A minibinder against a Streptomyces amidase

The starting design is a 94-residue helical minibinder that rests mainly through its fourth and fifth helices on the strands and an adjoining loop of an amidase from an unclassified Streptomyces. The target sequence may represent one domain of the enzyme. All structures and binding outcomes described here are computed predictions, not measurements.

Target sequence: MGGAWSAWAQFDGALTQVAAATNADGRVELFGVNSAGNIYHRWQTSIGGPWSGWEQFDGALTSIAVARNADGRLEIFGANSADAVFHRWQTSIGGAWSSWAQFEGGLTQVAAATNADGRVELFGVNRGGYVYHRWQVPTGSGWSNWDQFDGVLRP

Starting binder sequence: SNEEEDKEAEKIAQEILELVLKGKYKKALKKFKKYRKKLVKSPRATSVIALTIGFLLGAKEGEQAQAEAAVILRTGSPESILEFFEINLKKKLQ

Folding the sequences together gives this model.
């Protein structure tokens, strides 16, 4: 009880943002960041079954999102405290994860979803409140350039 | 009561959402302008408008629109969200 719970409590701190997605095999996976920017995930160990403990990813983020690629691999996206935008993906369905890769530009908040045609789309807001999106192109893992929507969001 | 006003504004926002989903942007804009003051005072209506923005910006699935709406609600004040909505709705009429 003590040792395992202590380690769990140390890593699980209060999450400030969470994201969820379903793996291709039907198991739900959760991703979260805490107030220190630490990044955690946990997953169902079988469909509808119990959950793993929280496991930590390297790096730090202040906003996080997840989407499932057309081939079933999950992909997470995030922005850190310097507004830098990163993503990483499962290297096989339900498998290990890539290292972080960086997108150009800057965002403070991100959202992601899979379009009906299977392409993942990334949506976000920069520090000035301007809104952008980009999406996967059909020919593999390529991405469009950032496209800016009109208008601005202010607090 | 504030709860009754919130429910009324939410219903109006749902009607605007339905018009946007049907591509009836001119009707949506007219109703939005008529009720803007009620909408801005209602957290429920503002949330529906944020969801409507997600669809307006091209979301084809409800989950995508909801994900985008969450970012919008976390970022913008009610006044700013409604202004953002009006700008992008008017763009559909150009």
């Amino acid at each position: 009880m003590g040792g395992a719970w202590s380690a769990w409590a140390q890593f699980d701190g209060a999450l400030t943002q969470v994201a969820a997605a379903t793996n291709a095999d039907g198991r739900v996976e959760l991703f979260g960041v805490n107030s220190a920017g630490n990044i955690y995930h946990r997953w169902q160990t079988s469909i509808g079954g119990p959950w793993s403990g929280w496991e930590q990813f390297d790096g730090a983020l202040t906003s996080i999102a997840v989407a499932r690629n057309a081939d079933g691999r999950l992909e997470i996206f995030g922005a850190n405290s310097a507004d830098a935008v990163f993503h990483r993906w499962q290297t096989s369905i339900g498998g290990a994860w890539s290292s972080w890769a960086q997108f150009e530009g800057g965002l403070t908040q991100v959202a992601a979803a899979t379009n009906a045609d299977g392409r993942v789309e990334l949506f976000g807001v920069n520090r000035g409140g301007y809104v952008y999106h980009r999406w996967q192109v059909p020919t593999g893992s390529g991405w469009s350039n950032w496209d800016q929507f009109d208008g601005v969001l202010r607090p | 009561s504030n709860e009754e006003e919130d429910k009324e504004a939410e219903k109006i926002a749902q009607e605007i959402l339905e018009l946007v989903l049907k591509g009836k942007y001119k009707k949506a804009l007219k109703k939005f302008k008529k009720y803007r003051k009620k909408l801005v005072k209602s957290p429920r209506a503002t949330s529906v408008i944020a969801l409507t923005i997600g669809f307006l910006l091209g979301a084809k699935e409800g989950e995508q629109a909801q994900a985008e709406a969450a970012v919008i609600l976390r970022t913008g004040s009610p006044e700013s969200i409604l202004e953002f909505f009006e700008i992008n709705l008017k763009k559909k009429l150009q």

On helix 4, the binder's V71 lies against target Q109, A111, F123 and V125, while R74 hydrogen-bonds to target Q109. Helix 5 sets F84 against target V131 and the G151 to L153 stretch of loop, and binder K91 forms a salt bridge with target D150. Each step makes replacements in the parent sequence, meaning the best binder so far, and is judged against it.

The first step, L57F with R74T, gives a large predicted loss. In the parent, L57 contacts target F123 and F149, and R74 bonds to target Q109. Threonine is probably too short to keep that bond, but the variant cannot be placed reliably on the target, so its contacts are unknown.

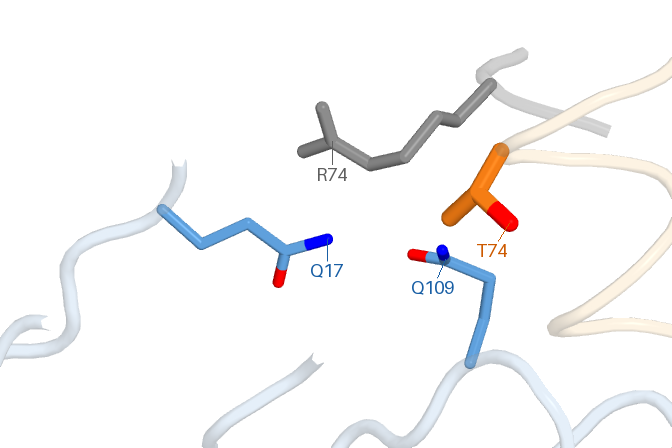
R74T overlaid on the parent's pose near target Q17 and Q109, with the old side chain gray, the new one orange and target residues blue. In every panel, a dashed line is a polar contact in that particular model; the text counts only contacts that most of the models share.

With E68L, T75F and S77D, predicted affinity rises. E68 held a negative charge close to target E121; leucine removes it and lies against target F123 and F149. F75 keeps threonine's contacts with target V125 and L153 and extends to G129, R154 and P155. D77 retains the backbone-to-backbone hydrogen bond with target R154 but drops serine's other contacts, and binder Q64 shifts from target E121 to N115. Less repulsion and broader nonpolar contact plausibly explain the gain, though their shares cannot be separated. All three replacements enter the parent sequence.

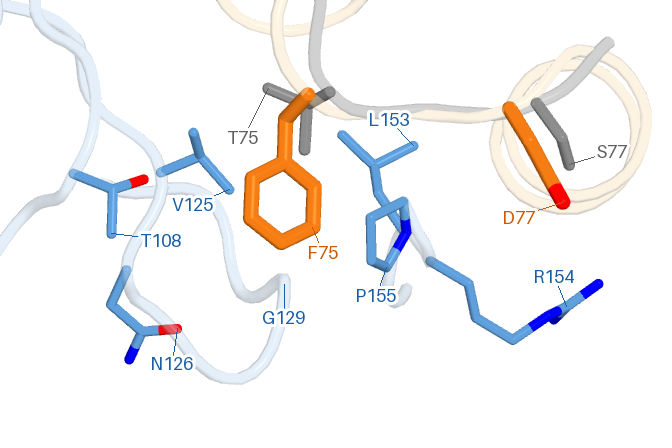
T75F and S77D beside target V125, G129, L153, R154 and P155.

L57N, Q64R and F75K leave computed binding about level, and none is kept. N57 still touches target F149, and R64 forms a salt bridge with target E121. K75 loses the ring's contacts with target R154 and P155, but stays against V125, G129 and L153 and bonds to the R127 backbone. The new polar interactions may offset the lost packing.

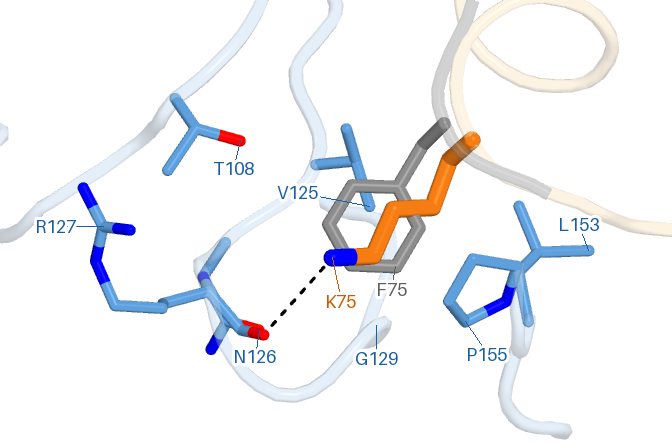
F75K among target V125, R127, G129 and L153.

Computed binding goes down with L57A, E63Y and D77Q. A57 still meets target F149, Y63 only grazes target A113, and Q77 keeps the backbone bond to target R154 while adding contact with P155. These contacts do not explain the loss. The parent stays as it is.

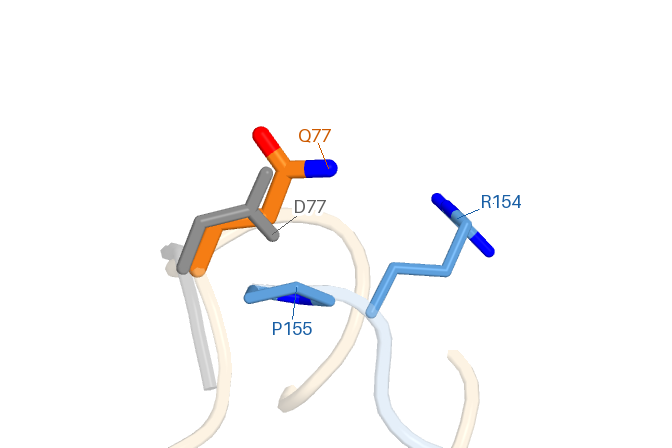
D77Q next to target R154 and P155.

The combination of A59E, V71G and R74M brings a large predicted loss, with no dependable placement of the binder. A59 has no steady partner in the parent, but V71 sits against target Q109, V110, A111 and F123, and R74 bonds to the target's V110 backbone. Glycine would remove that packing and may loosen helix 4, while methionine cannot supply arginine's hydrogen bond.

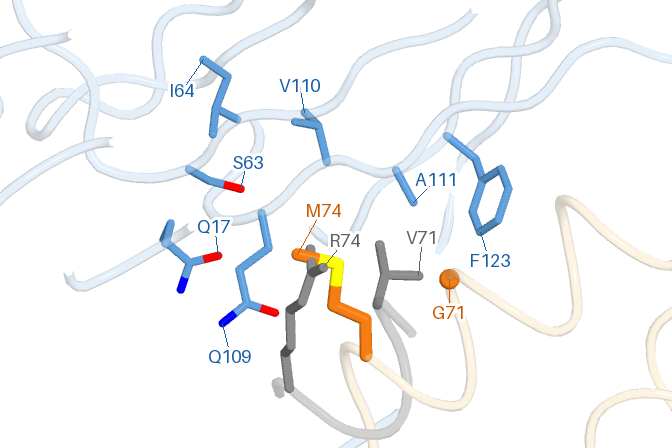
V71G and R74M near target Q109, V110, A111 and F123.

Pairing L57N with A59F yields a predicted gain, and both are carried forward. N57 touches target F149 as leucine did. F59, in the binder loop before helix 4, now reaches target F123, H133 and F149, an aromatic patch well suited to another ring. Phenylalanine is therefore the likelier source of the gain, although it is not tested alone.

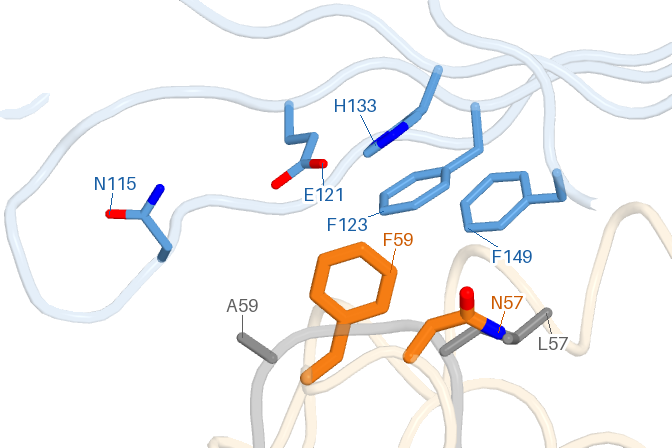
A59F and L57N beside target F123, H133 and F149.

When V71E, D77F and I81V are introduced, predicted affinity falls steeply, and the modelled complex is too uncertain to read. In the parent, D77 holds target R154 through its backbone and I81 only brushes target L153. V71 is closely surrounded by the target's strands, so the cost of burying a charge there is a reasonable suspect.

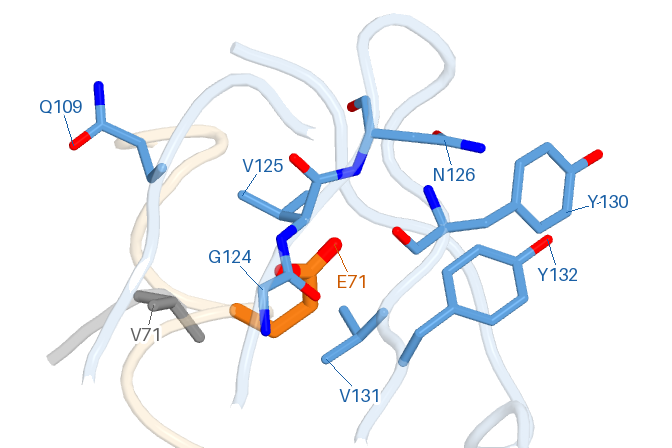
V71E overlaid on the parent's pose near target Q109, G124, V125 and V131.

R74M with E83D produces a predicted loss. M74 remains against target Q109 but lacks arginine's hydrogen bonds to target Q17 and the V110 backbone. On helix 5, D83 preserves the salt bridge that E83 makes with target R154. This suggests that the missing polar tip at position 74 matters more than the shortened acid.

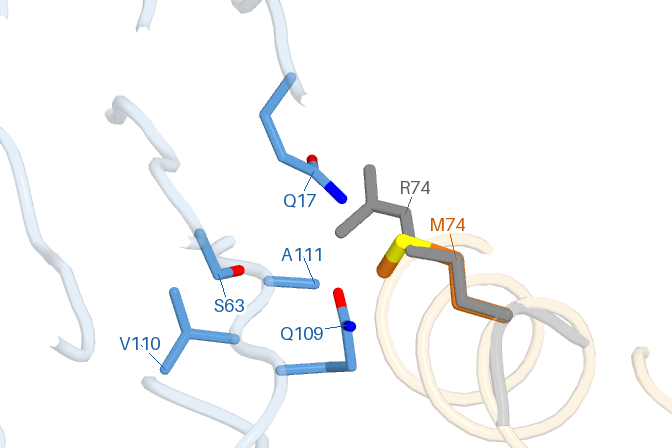
R74M with target Q17, Q109 and V110.

A67L and E79K send computed binding sharply down. On helix 4, A67 fits against target A111, A112 and F123; leucine instead meets A111 and A113, and binder V71 loses contact with target Q109. The larger side chain may wedge the helix away from the strands. Binder position 79 only skims target R154 in either form, though lysine does bring a like charge near it.

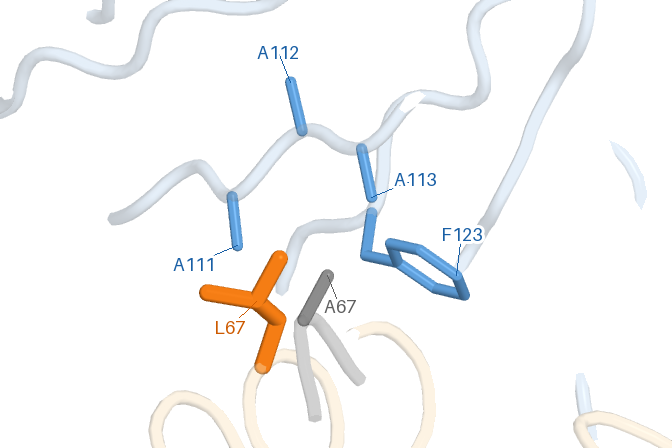
A67L against target A111, A112, A113 and F123.

A step combining F59H and S80D gives a large predicted loss. H59 keeps target F123 but lets go of H133 and F149. On helix 5, D80 retains serine's contacts with target L153 and R154, yet binder E83 loses its salt bridge to R154, and V71 parts from target Q109. Both poorer coverage of the aromatic patch and an extra acid near binder E83 could contribute.

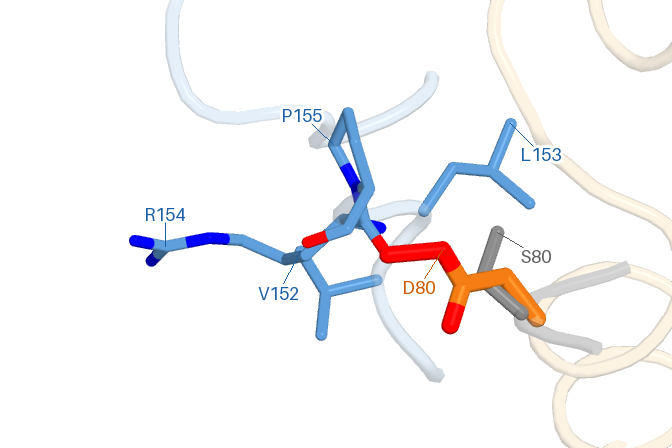
S80D beside target V152, L153, R154 and P155.

Under G76L, S80D and N88T, predicted affinity falls far, and no trustworthy binding arrangement emerges. The parent's G76 lies in the turn between helices 4 and 5, while S80 and N88 bond to the target backbone at R154 and D150, respectively. Leucine may strain the turn, and threonine may not reach its partner. S80D again accompanies a loss but is not isolated.

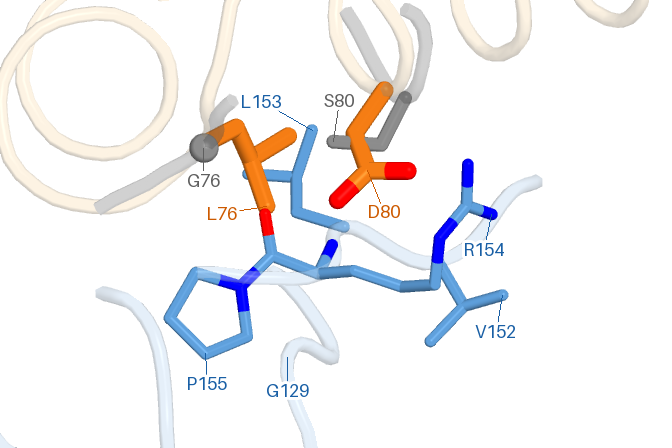
S80D and G76L overlaid on the parent's pose near target L153, R154 and P155.

A67N, D77N and F84H together cause a large predicted loss. This happens despite new hydrogen bonds to the target backbone: N67 to A112, N77 to P155, and H84 to D150 and V152. Histidine gives up phenylalanine's packing against target V131 and F149, and asparagine adds polar bulk at the snug position 67. The new bonds probably fail to repay the lost nonpolar contact and the cost of shedding water.

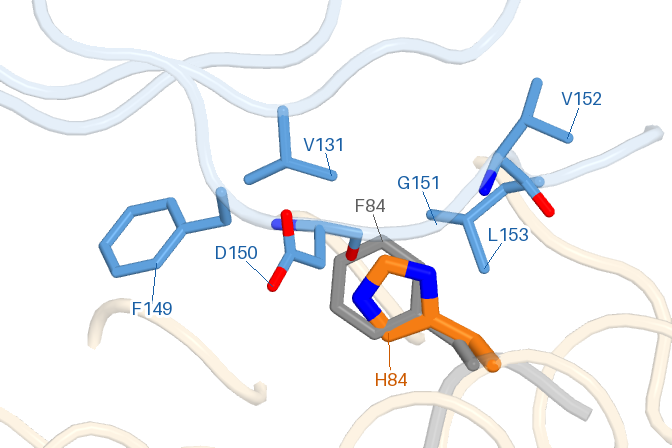
F84H among target V131, F149, D150, V152 and L153.

Computed binding goes down after Q64Y and R74H. On helix 4, Y64 trades glutamine's contacts with target E121 and F123 for packing along A113 to N115 and backbone bonds from T114 to A116. H74 bonds to target Q109 but no longer to Q17 or V110, and binder V71 shifts from target Q109 to V125. As with methionine, the loss may reflect arginine's missing reach, though tyrosine could share responsibility.

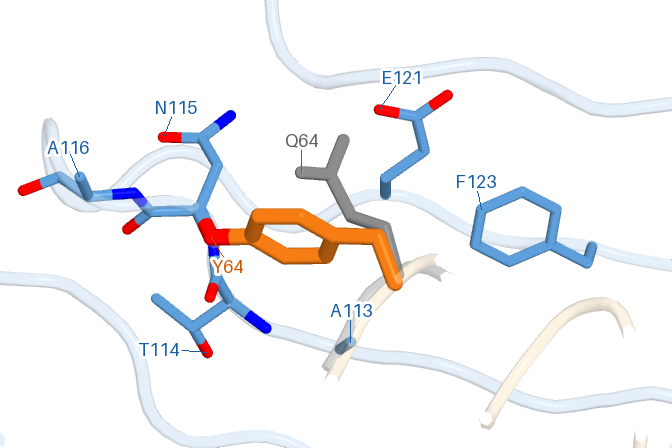
Q64Y near target A113, T114, N115, A116 and E121.

For I81F, E83D and F84Q, the predicted loss is large, and the binder's position becomes uncertain. The parent's F84 covers target V131 and the loop from F149 to L153, a surface that flexible, polar glutamine would probably fill poorly. D83 kept its salt bridge in an earlier step, whereas a ring at position 81, scarcely in contact before, might crowd the binder itself.

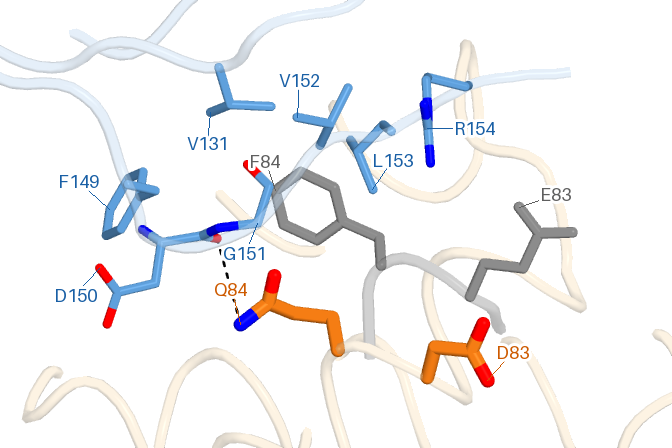
F84Q and E83D beside target V131, F149, L153 and R154.

With Q64M and S80M, predicted affinity falls sharply. Both methionines find contacts, but the hydrogen bonds from Q64 to target E121 and from S80 to the target's R154 backbone disappear. Binder F59, A67 and F75 also lose touch with target H133, A111 and R154, respectively. Such scattered losses suggest that added bulk, perhaps at position 80, disturbs how the whole binder sits.

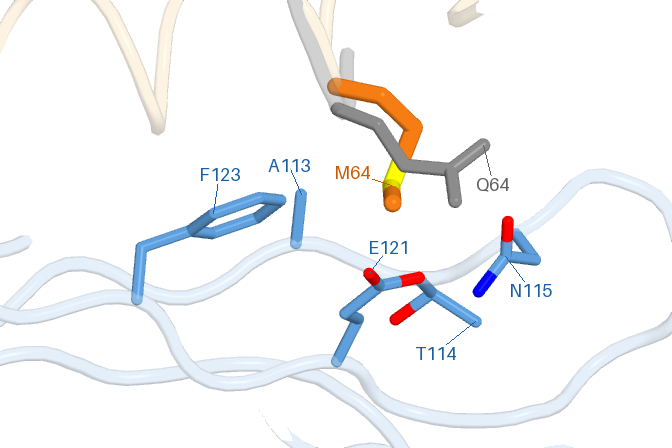
Q64M with target A113, N115, E121 and F123.

The best design overall carries L57N, A59F, E68L, T75F and S77D. It shows a large predicted gain over the start, and its interface is modelled with confidence.

Final binder sequence: SNEEEDKEAEKIAQEILELVLKGKYKKALKKFKKYRKKLVKSPRATSVIALTIGFLNGFKEGEQAQALAAVILRFGDPESILEFFEINLKKKLQ

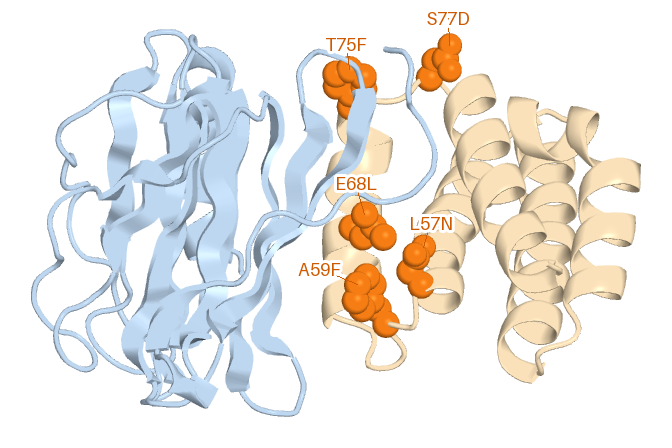
The final complex, with the target pale blue, the binder pale orange and side chains that differ from the start as orange spheres.

Against this target, the predictions favor nonpolar coverage of two neighboring patches. Binder F59 and L68 cover the aromatic surface around target F123 and F149, while F75 and F84 flank target L153. Position 75 appears somewhat adaptable, since lysine is tolerated there in one combination. Where helix 4 lies close to the strands, the favored side chains are small or compact and nonpolar, namely alanine at 67 and valine at 71.

Around this core, the predictions favor polar groups of suitable length: binder R74 reaching target Q17 and the V110 backbone, Q64 bonding to target E121, and S80 and N88 bonding to the target loop's backbone. Binder E83 and K91 complement the charges of target R154 and D150. They disfavor an acid near target E121, extra bulk at binder positions 67 and 80, glycine or an acid at 71, shorter residues at 74, and polar substitutes for the rings at 59 and 84. Because every step changes several residues, each of these preferences remains an inference.